The target is a DUF982 domain-containing protein from the Rhizobium/Agrobacterium group.

Target sequence: MTDEKPWKRPLTIAIGSVKYVVKSARDAAWLLADKWPVLTGDAFVRALKACAAVMEGKRGGGHARQALIAAARDANLQIEG

Starting nanobody, numbered sequentially along the chain: DVQLVESGGGLVQPGGSLRLSCAASGRTSDILSMGWFRQAPGKEREFVVAILRDVAFSDAVSLEGRFTISRDNAKNTVYLQINSLRPEDTAVYYCASRRRGRGGSIPPPESYPYWGQGTLVTVSS

Computed backbone of the complex, before any changes:
Amino acid sequence: MTDEKPWKRPLTIAIGSVKYVVKSARDAAWLLADKWPVLTGDAFVRALKACAAVMEGKRGGGHARQALIAAARDANLQIEG
Amino acid sequence: DVQLVESGGGLVQPGGSLRLSCAASGRTSDILSMGWFRQAPGKEREFVVAILRDVAFSDAVSLEGRFTISRDNAKNTVYLQINSLRPEDTAVYYCASRRRGRGGSIPPPESYPYWGQGTLVTVSS
Repeated sequence: MTDEKPWKRPLTIAIGSVKYVVKSARDAAWLLADKWPVLTGDAFVRALKACAAVMEGKRGGGHARQALIAAARDANLQIEG
Repeated sequence: DVQLVESGGGLVQPGGSLRLSCAASGRTSDILSMGWFRQAPGKEREFVVAILRDVAFSDAVSLEGRFTISRDNAKNTVYLQINSLRPEDTAVYYCASRRRGRGGSIPPPESYPYWGQGTLVTVSS
């Protein structure tokens, strides 16, 4: 994966008994793909697309961060950060 | 328990195009992501592009949009279209896949556990 700038304020998302620290769109894409409890729905798909757009240089990193927050709230996950 | 077979590599001239295929077989029901990596002689293996839940991810800056992934969902097959080939694209291209992990565990390493044998792309010089 290419380098991208870490977010100034990482997110911590609890999924099951594990807390995941998410520092970038790349981290977010992996978490969504591998561990997300809900693999359908608009918020999930938008978060994946936002991560892709950031990794491709089309959007700023905050775009993926906000989309991930929305997806976590849609999935009723605890978020810190 | 997932097998990946790449095909489509070969010798091409600079400026040419090539389409690689990767067919997945075995226990494919939980395939989460399939992607392409490459390794040039003497270099580390590097990420090219992947598809994740039908969303493509690529390094658009360093690849200048010359690499496009697509997927035939019915066949668990992904394709890599490579356009405007350059000598520096010479590499062994590997298909890799990842299955959905089970919940409640530590996230897996940032890696793909399943790899094909590779297919050689040589851009003549």

All structures and binding outcomes here are computed, not measured.

The first candidate carries R53F in the nanobody's CDR2. The starting design, which serves as the reference, has no reliable pose, so R53 has no assignable contacts. The ranking is essentially unchanged. Trading a charge for an aromatic ring leaves the docking uncertain.

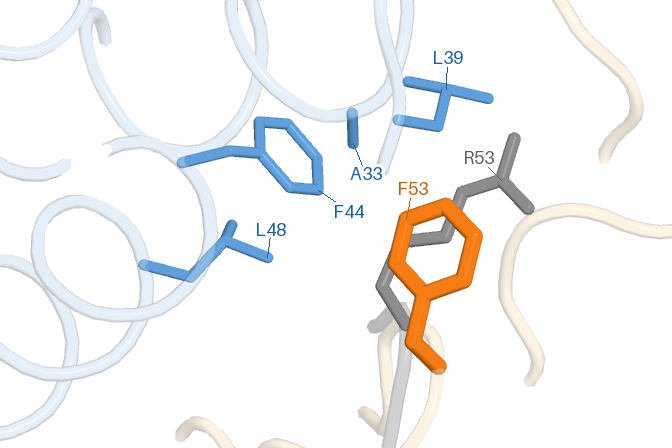
R53F near target A33, L39, F44 and L48, with the old side chain gray, the new one orange and target residues blue. Each close-up shows one of several predicted models, with close polar atoms joined by dashes; a bond that most other predictions lack is treated as absent in the text.

Next, F57P in CDR2 accompanies R100L in CDR3, again with no known partners for the old residues. The pair ranks lower. The pose stays unresolved, so contacts cannot explain the decline.

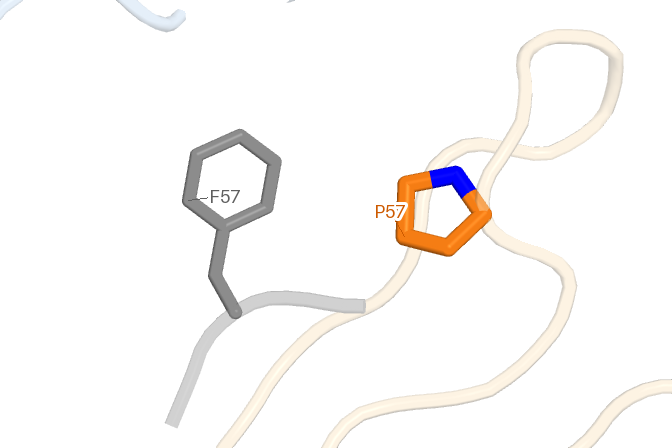
F57P, with the old binder overlaid on the new pose and no target residue close enough to draw.

F57L exchanges the same unplaced ring for an aliphatic side chain. Predicted affinity holds about level, and no dependable pose emerges.

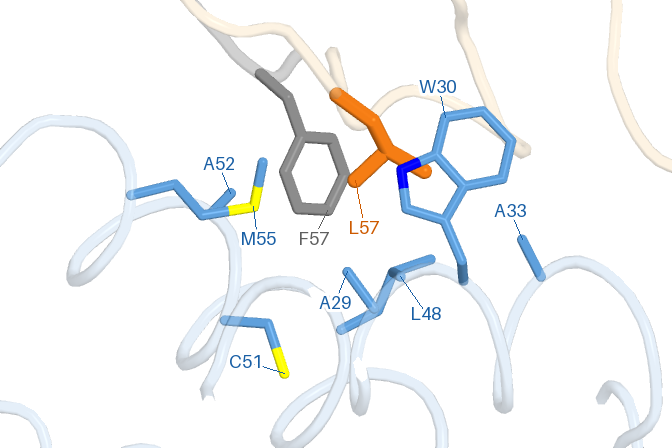
F57L beside target A29, L48, C51, A52 and M55.

R53K and S58E change two CDR2 residues whose contacts are likewise unknown. This candidate comes out behind in the prediction. It too lacks a credible pose, leaving the cause open.

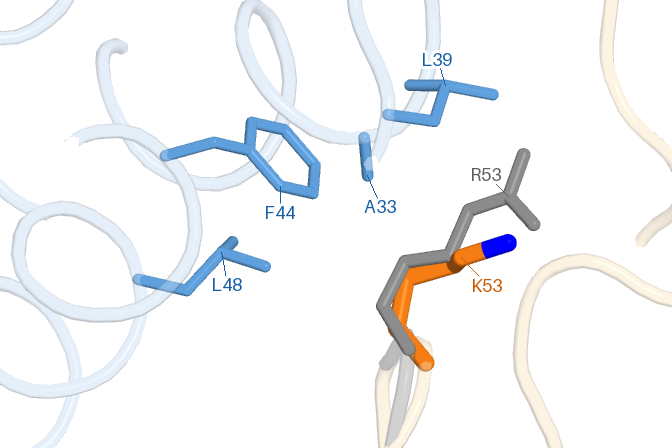
R53K near target A33, L39, F44 and L48.

S58Y replaces that serine, still without assigned partners, with a large aromatic residue. The substitution is predicted to boost binding and joins the reference. A defined pose now appears, in which Y58 rests against target E56 and hydrogen-bonds to it through its own backbone. The broader side chain may help settle CDR2 on the target.

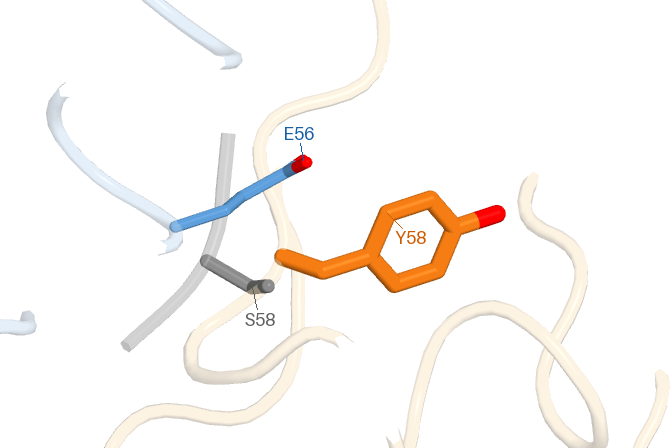
S58Y next to target E56.

P107L alters a CDR3 proline that lies against target W30. The predicted effect is negative. L107 only grazes target M1 and R26, and the pose shifts, separating binder L32 from target W30 and D34, and binder R53 from target L48. Leucine apparently fails to replace proline's fit against the tryptophan ring.

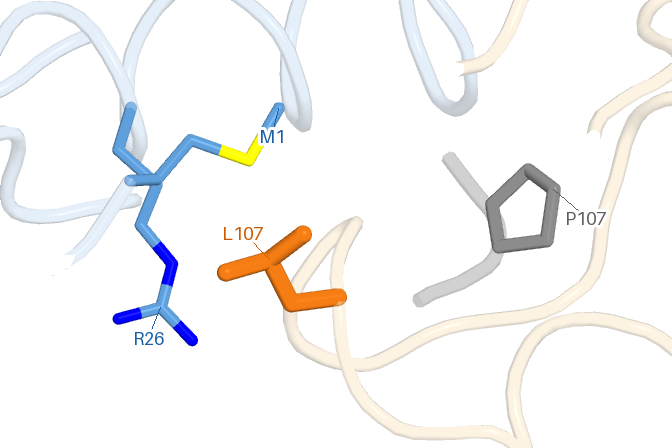
P107L with target M1 and R26, the old binder superimposed on the new pose.

P108K and Y112F change two CDR3 residues that have no persistent target contact. Predicted affinity decreases. K108 remains unengaged, while F112 reaches target W30 and binder R98 forms a salt bridge with target D34. However, binder Y58 loses its hydrogen bond to target E56. New contacts alone evidently do not guarantee a better design.

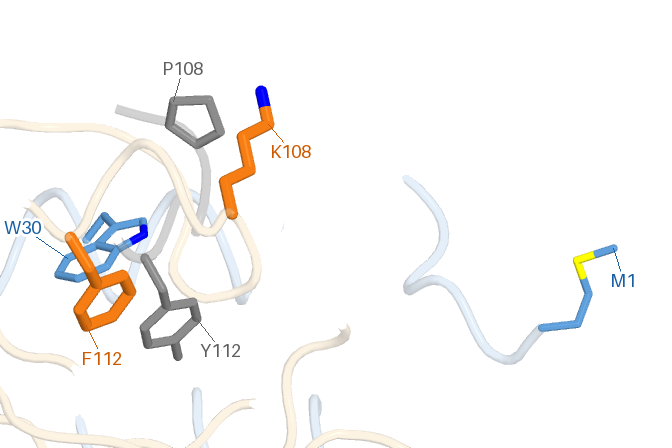
Y112F and P108K with target M1 and W30.

The next candidate combines L52I with the reversion Y58S. In the reference, these CDR2 residues meet target A29 and A33, and target E56, respectively. It ranks lower. I52 lies against target W30 and A33, while S58 merely brushes target M55 and E56. Binder R53 and R100 find backbone hydrogen bonds to target L39 and W36, but R53 leaves target A33. Losing the tyrosine is a plausible cause, given its earlier benefit, though isoleucine may contribute.

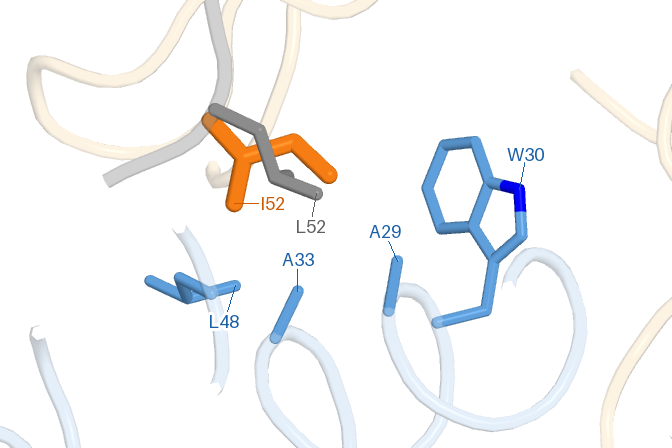
L52I among target A29, W30, A33 and L48.

E110D shortens a CDR3 glutamate that forms a salt bridge with target R26. The predicted effect is roughly neutral, and Y58 remains the only retained change. D110 makes no lasting contact, suggesting that this bridge adds little.

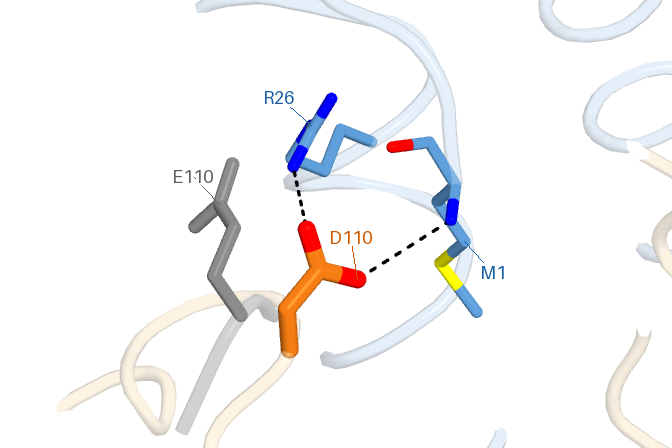
E110D near target M1 and R26.

L32V in CDR1 comes with R53K. Binder L32 touches target W30, A33 and D34, while R53 contacts target A33 and L48 and hydrogen-bonds to the A33 backbone. The pair comes out ahead in the prediction, and both substitutions are kept.

V32 touches only target A33, and K53 lies along target L39, F44 and L48, a nonpolar patch that suits lysine's hydrocarbon stem. Binder S33, F57 and R98 gain contacts with target W30, L48 and D34, respectively, the last a salt bridge, although the Y58 hydrogen bond disappears. The smaller residues may let the loops seat better. Since R53K also appeared in a lower-ranked pair, it cannot simply take the credit.

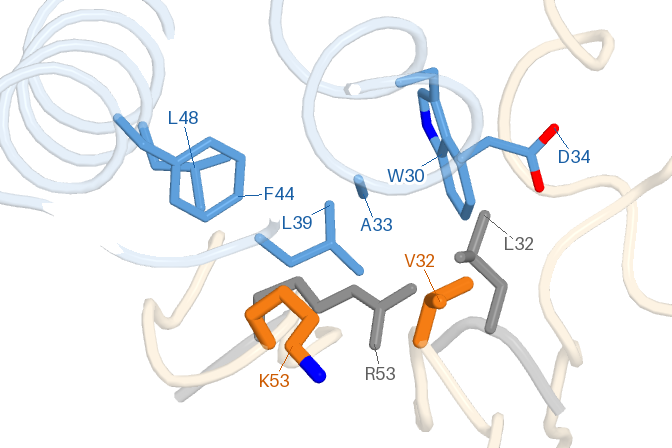
R53K and L32V with target W30, A33, D34, L39, F44 and L48.

V32Y and E110Y introduce tyrosines where the valine meets target A33 and the glutamate now only skims target W30. Predicted affinity decreases sharply, and the pose is no longer reliable. Crowding at binder position 32 is one possibility, but the two substitutions are not tested separately.

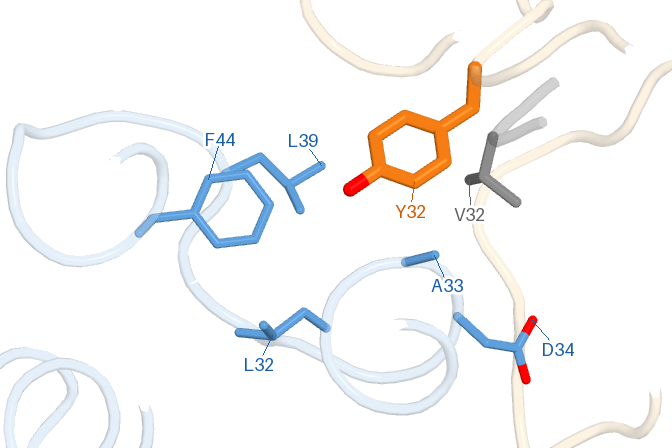
V32Y near the target's L32, A33, D34, L39 and F44.

F57P, D59N and E110K follow. Binder F57 nestles among target A29, L48, C51, A52 and M55, whereas D59 and E110 lightly touch target T2 and W30, respectively. The candidate ranks far lower and has no trustworthy pose. Proline would remove the ring from a hydrophobic pocket and constrain the backbone, a likely cost, though both charge changes could also matter.

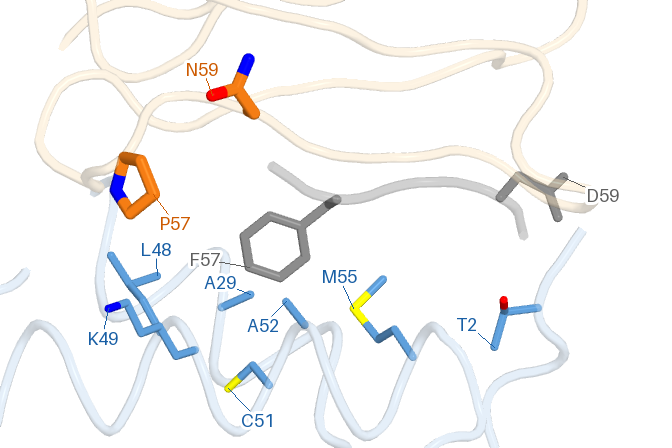
F57P and D59N overlaid on the earlier pose, with target T2, A29, L48, C51, A52 and M55.

G101P and I106G both fall in CDR3. The G101 backbone hydrogen-bonds to target D34, and I106 contacts target Y20, D27, W30 and L31. Together they are predicted to diminish binding greatly, and the docking becomes uncertain. Proline has no backbone NH to donate and glycine has no side chain to bury, so either could be responsible.

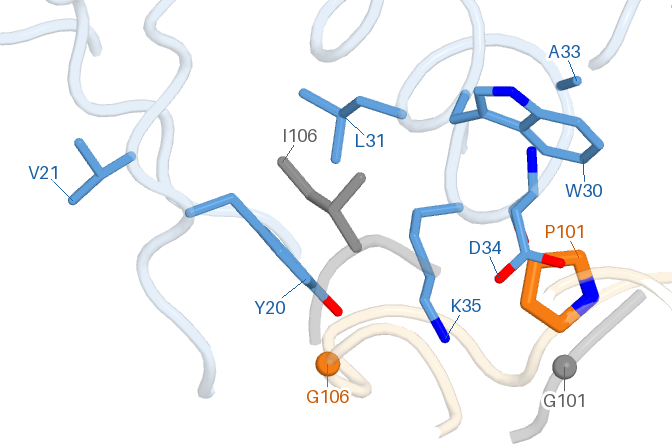
I106G and G101P placed on the earlier pose, with target Y20, W30, L31, D34 and K35.

R102T replaces a CDR3 arginine that only just reaches target K35. The candidate ranks higher and becomes the reference. T102 has the same marginal contact, so packing does not explain the gain. Removing a positive charge from an arginine-rich loop near a target lysine may ease repulsion.

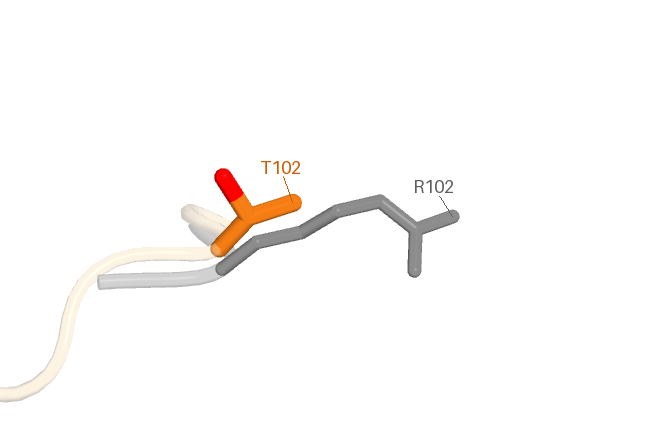
R102T, with no target residue near enough to be shown.

R98S, R99K and I106L change CDR3 together. Here R98 lies against target W30, R99 grazes target D34, and I106 still touches target Y20, D27, W30 and L31. The predicted effect is strongly negative. S98 loses steady contact, K99 stays peripheral, and L106 barely reaches target A29 and W30. Binder S33 and L52 also leave W30, despite L52 gaining target L48. The loss probably reflects weaker packing around the tryptophan.

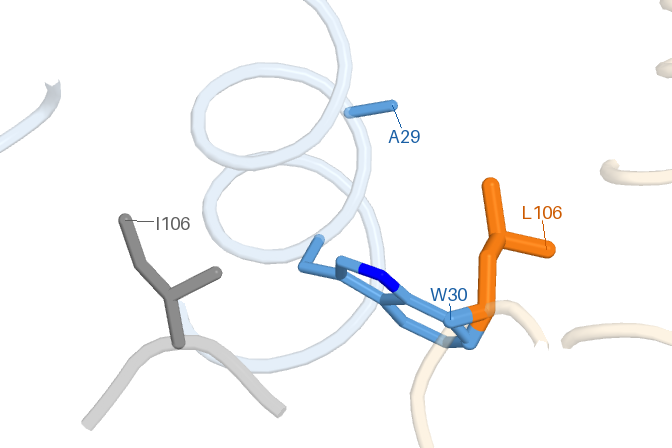
I106L with target A29 and W30, the old binder overlaid on the new pose.

G104S, I106T and P107K alter the same loop. G104 skims target V18, Y20 and K35, I106 holds the contacts just described, and P107 meets target W30 and D34. Predicted affinity increases, and all three carry forward.

S104 has no stable partner, and K107 lies against target R26. T106 keeps contact with target W30, bonds to it through its own backbone, and hydrogen-bonds to target D27. Threonine's branched shape and hydroxyl plausibly suit this partly polar site. Elsewhere, binder F47 and D59 engage target T2, and Y58 regains a backbone bond with target E56, while binder K53 leaves target F44. With so much rearranging, the gain belongs to the set.

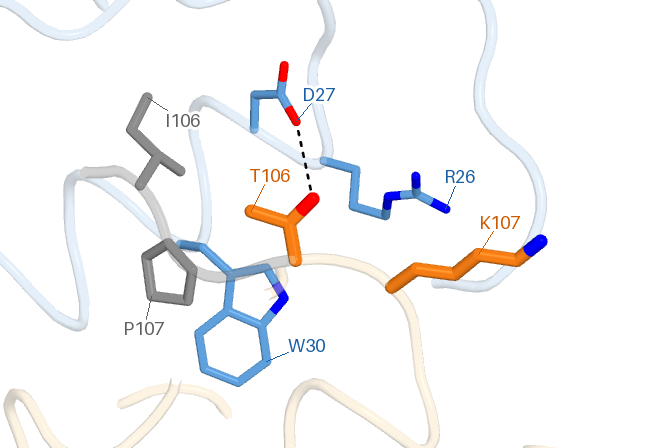
I106T and P107K with target R26, D27 and W30, the old binder superimposed on the new pose.

D59R reverses the charge of a CDR2 residue that now touches target M1 and hydrogen-bonds to the backbones of M1 and T2 and to the T2 side chain. This single substitution comes out far behind in the prediction, with no dependable pose. Arginine is much longer and probably cannot replace aspartate as a compact hydrogen-bond acceptor.

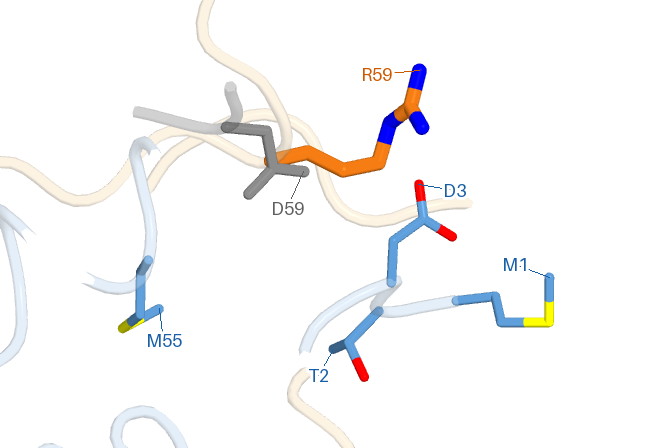
D59R near target M1, T2, D3 and M55.

S104G and S105D change two CDR3 serines without steady target contacts. The pair is predicted to diminish binding substantially. Neither new residue engages the target, and although binder P108 gains target W30, binder S33, F47 and K53 lose target W30, T2 and A33, respectively. Local contacts offer no explanation, so an indirect effect on loop shape or charge is possible.

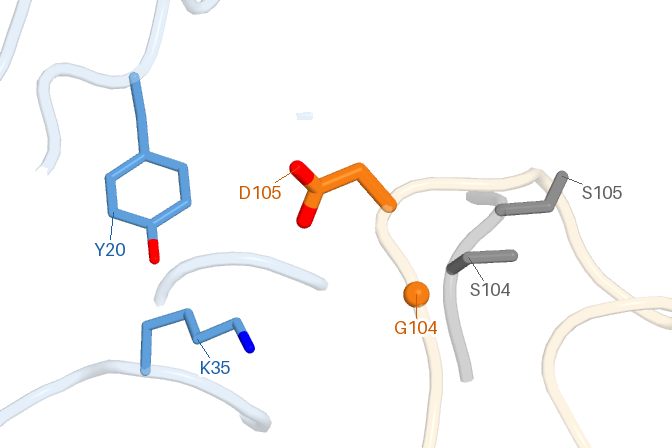
S104G and S105D with target Y20 and K35.

The best design carries L32V, R53K, S58Y, R102T, G104S, I106T and P107K. It ranks far higher than the start and has a confidently predicted interface.

Final sequence: DVQLVESGGGLVQPGGSLRLSCAASGRTSDIVSMGWFRQAPGKEREFVVAILKDVAFYDAVSLEGRFTISRDNAKNTVYLQINSLRPEDTAVYYCASRRRGTGSSTKPPESYPYWGQGTLVTVSS

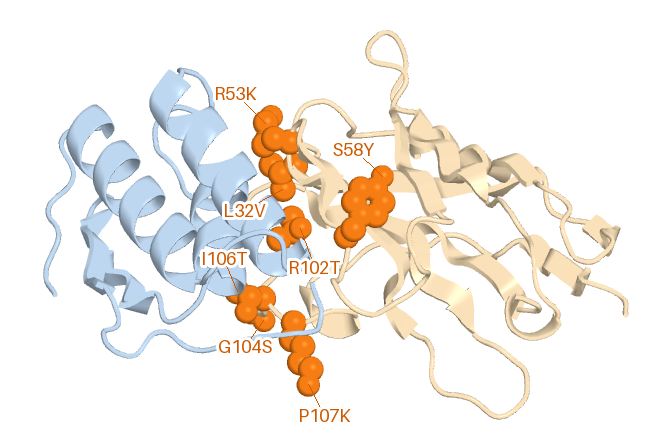
The final complex, with the target pale blue, the binder pale orange and side chains that differ from the start as orange spheres.

For this target, the predictions favor covering its helical face around W30 and A33, here with binder V32, S33, L52, R98, T106 and Y112. The neighboring nonpolar surface, including target L48, C51, A52 and M55, takes an aromatic F57, flanked by V55 and the stem of K53. Binder position 58 favors tyrosine over serine against target E56.

Polar partners complete the modelled interface: aspartate at binder position 59 for the target's N-terminus, threonine at 106 for target D27, and R98, R100 and the G101 backbone around target D34. Threonine is preferred to arginine at binder position 102, while the salt bridge from 110 appears dispensable.

The clearest things to avoid are arginine at 59 and, in the setting tested, leucine at 107. Combined substitutions also caution against a bulky residue at 32, proline at 57 or 101, and stripping the side chains at 98 or 106. Even the non-contacting serines at 104 and 105 are predicted to be sensitive when changed together.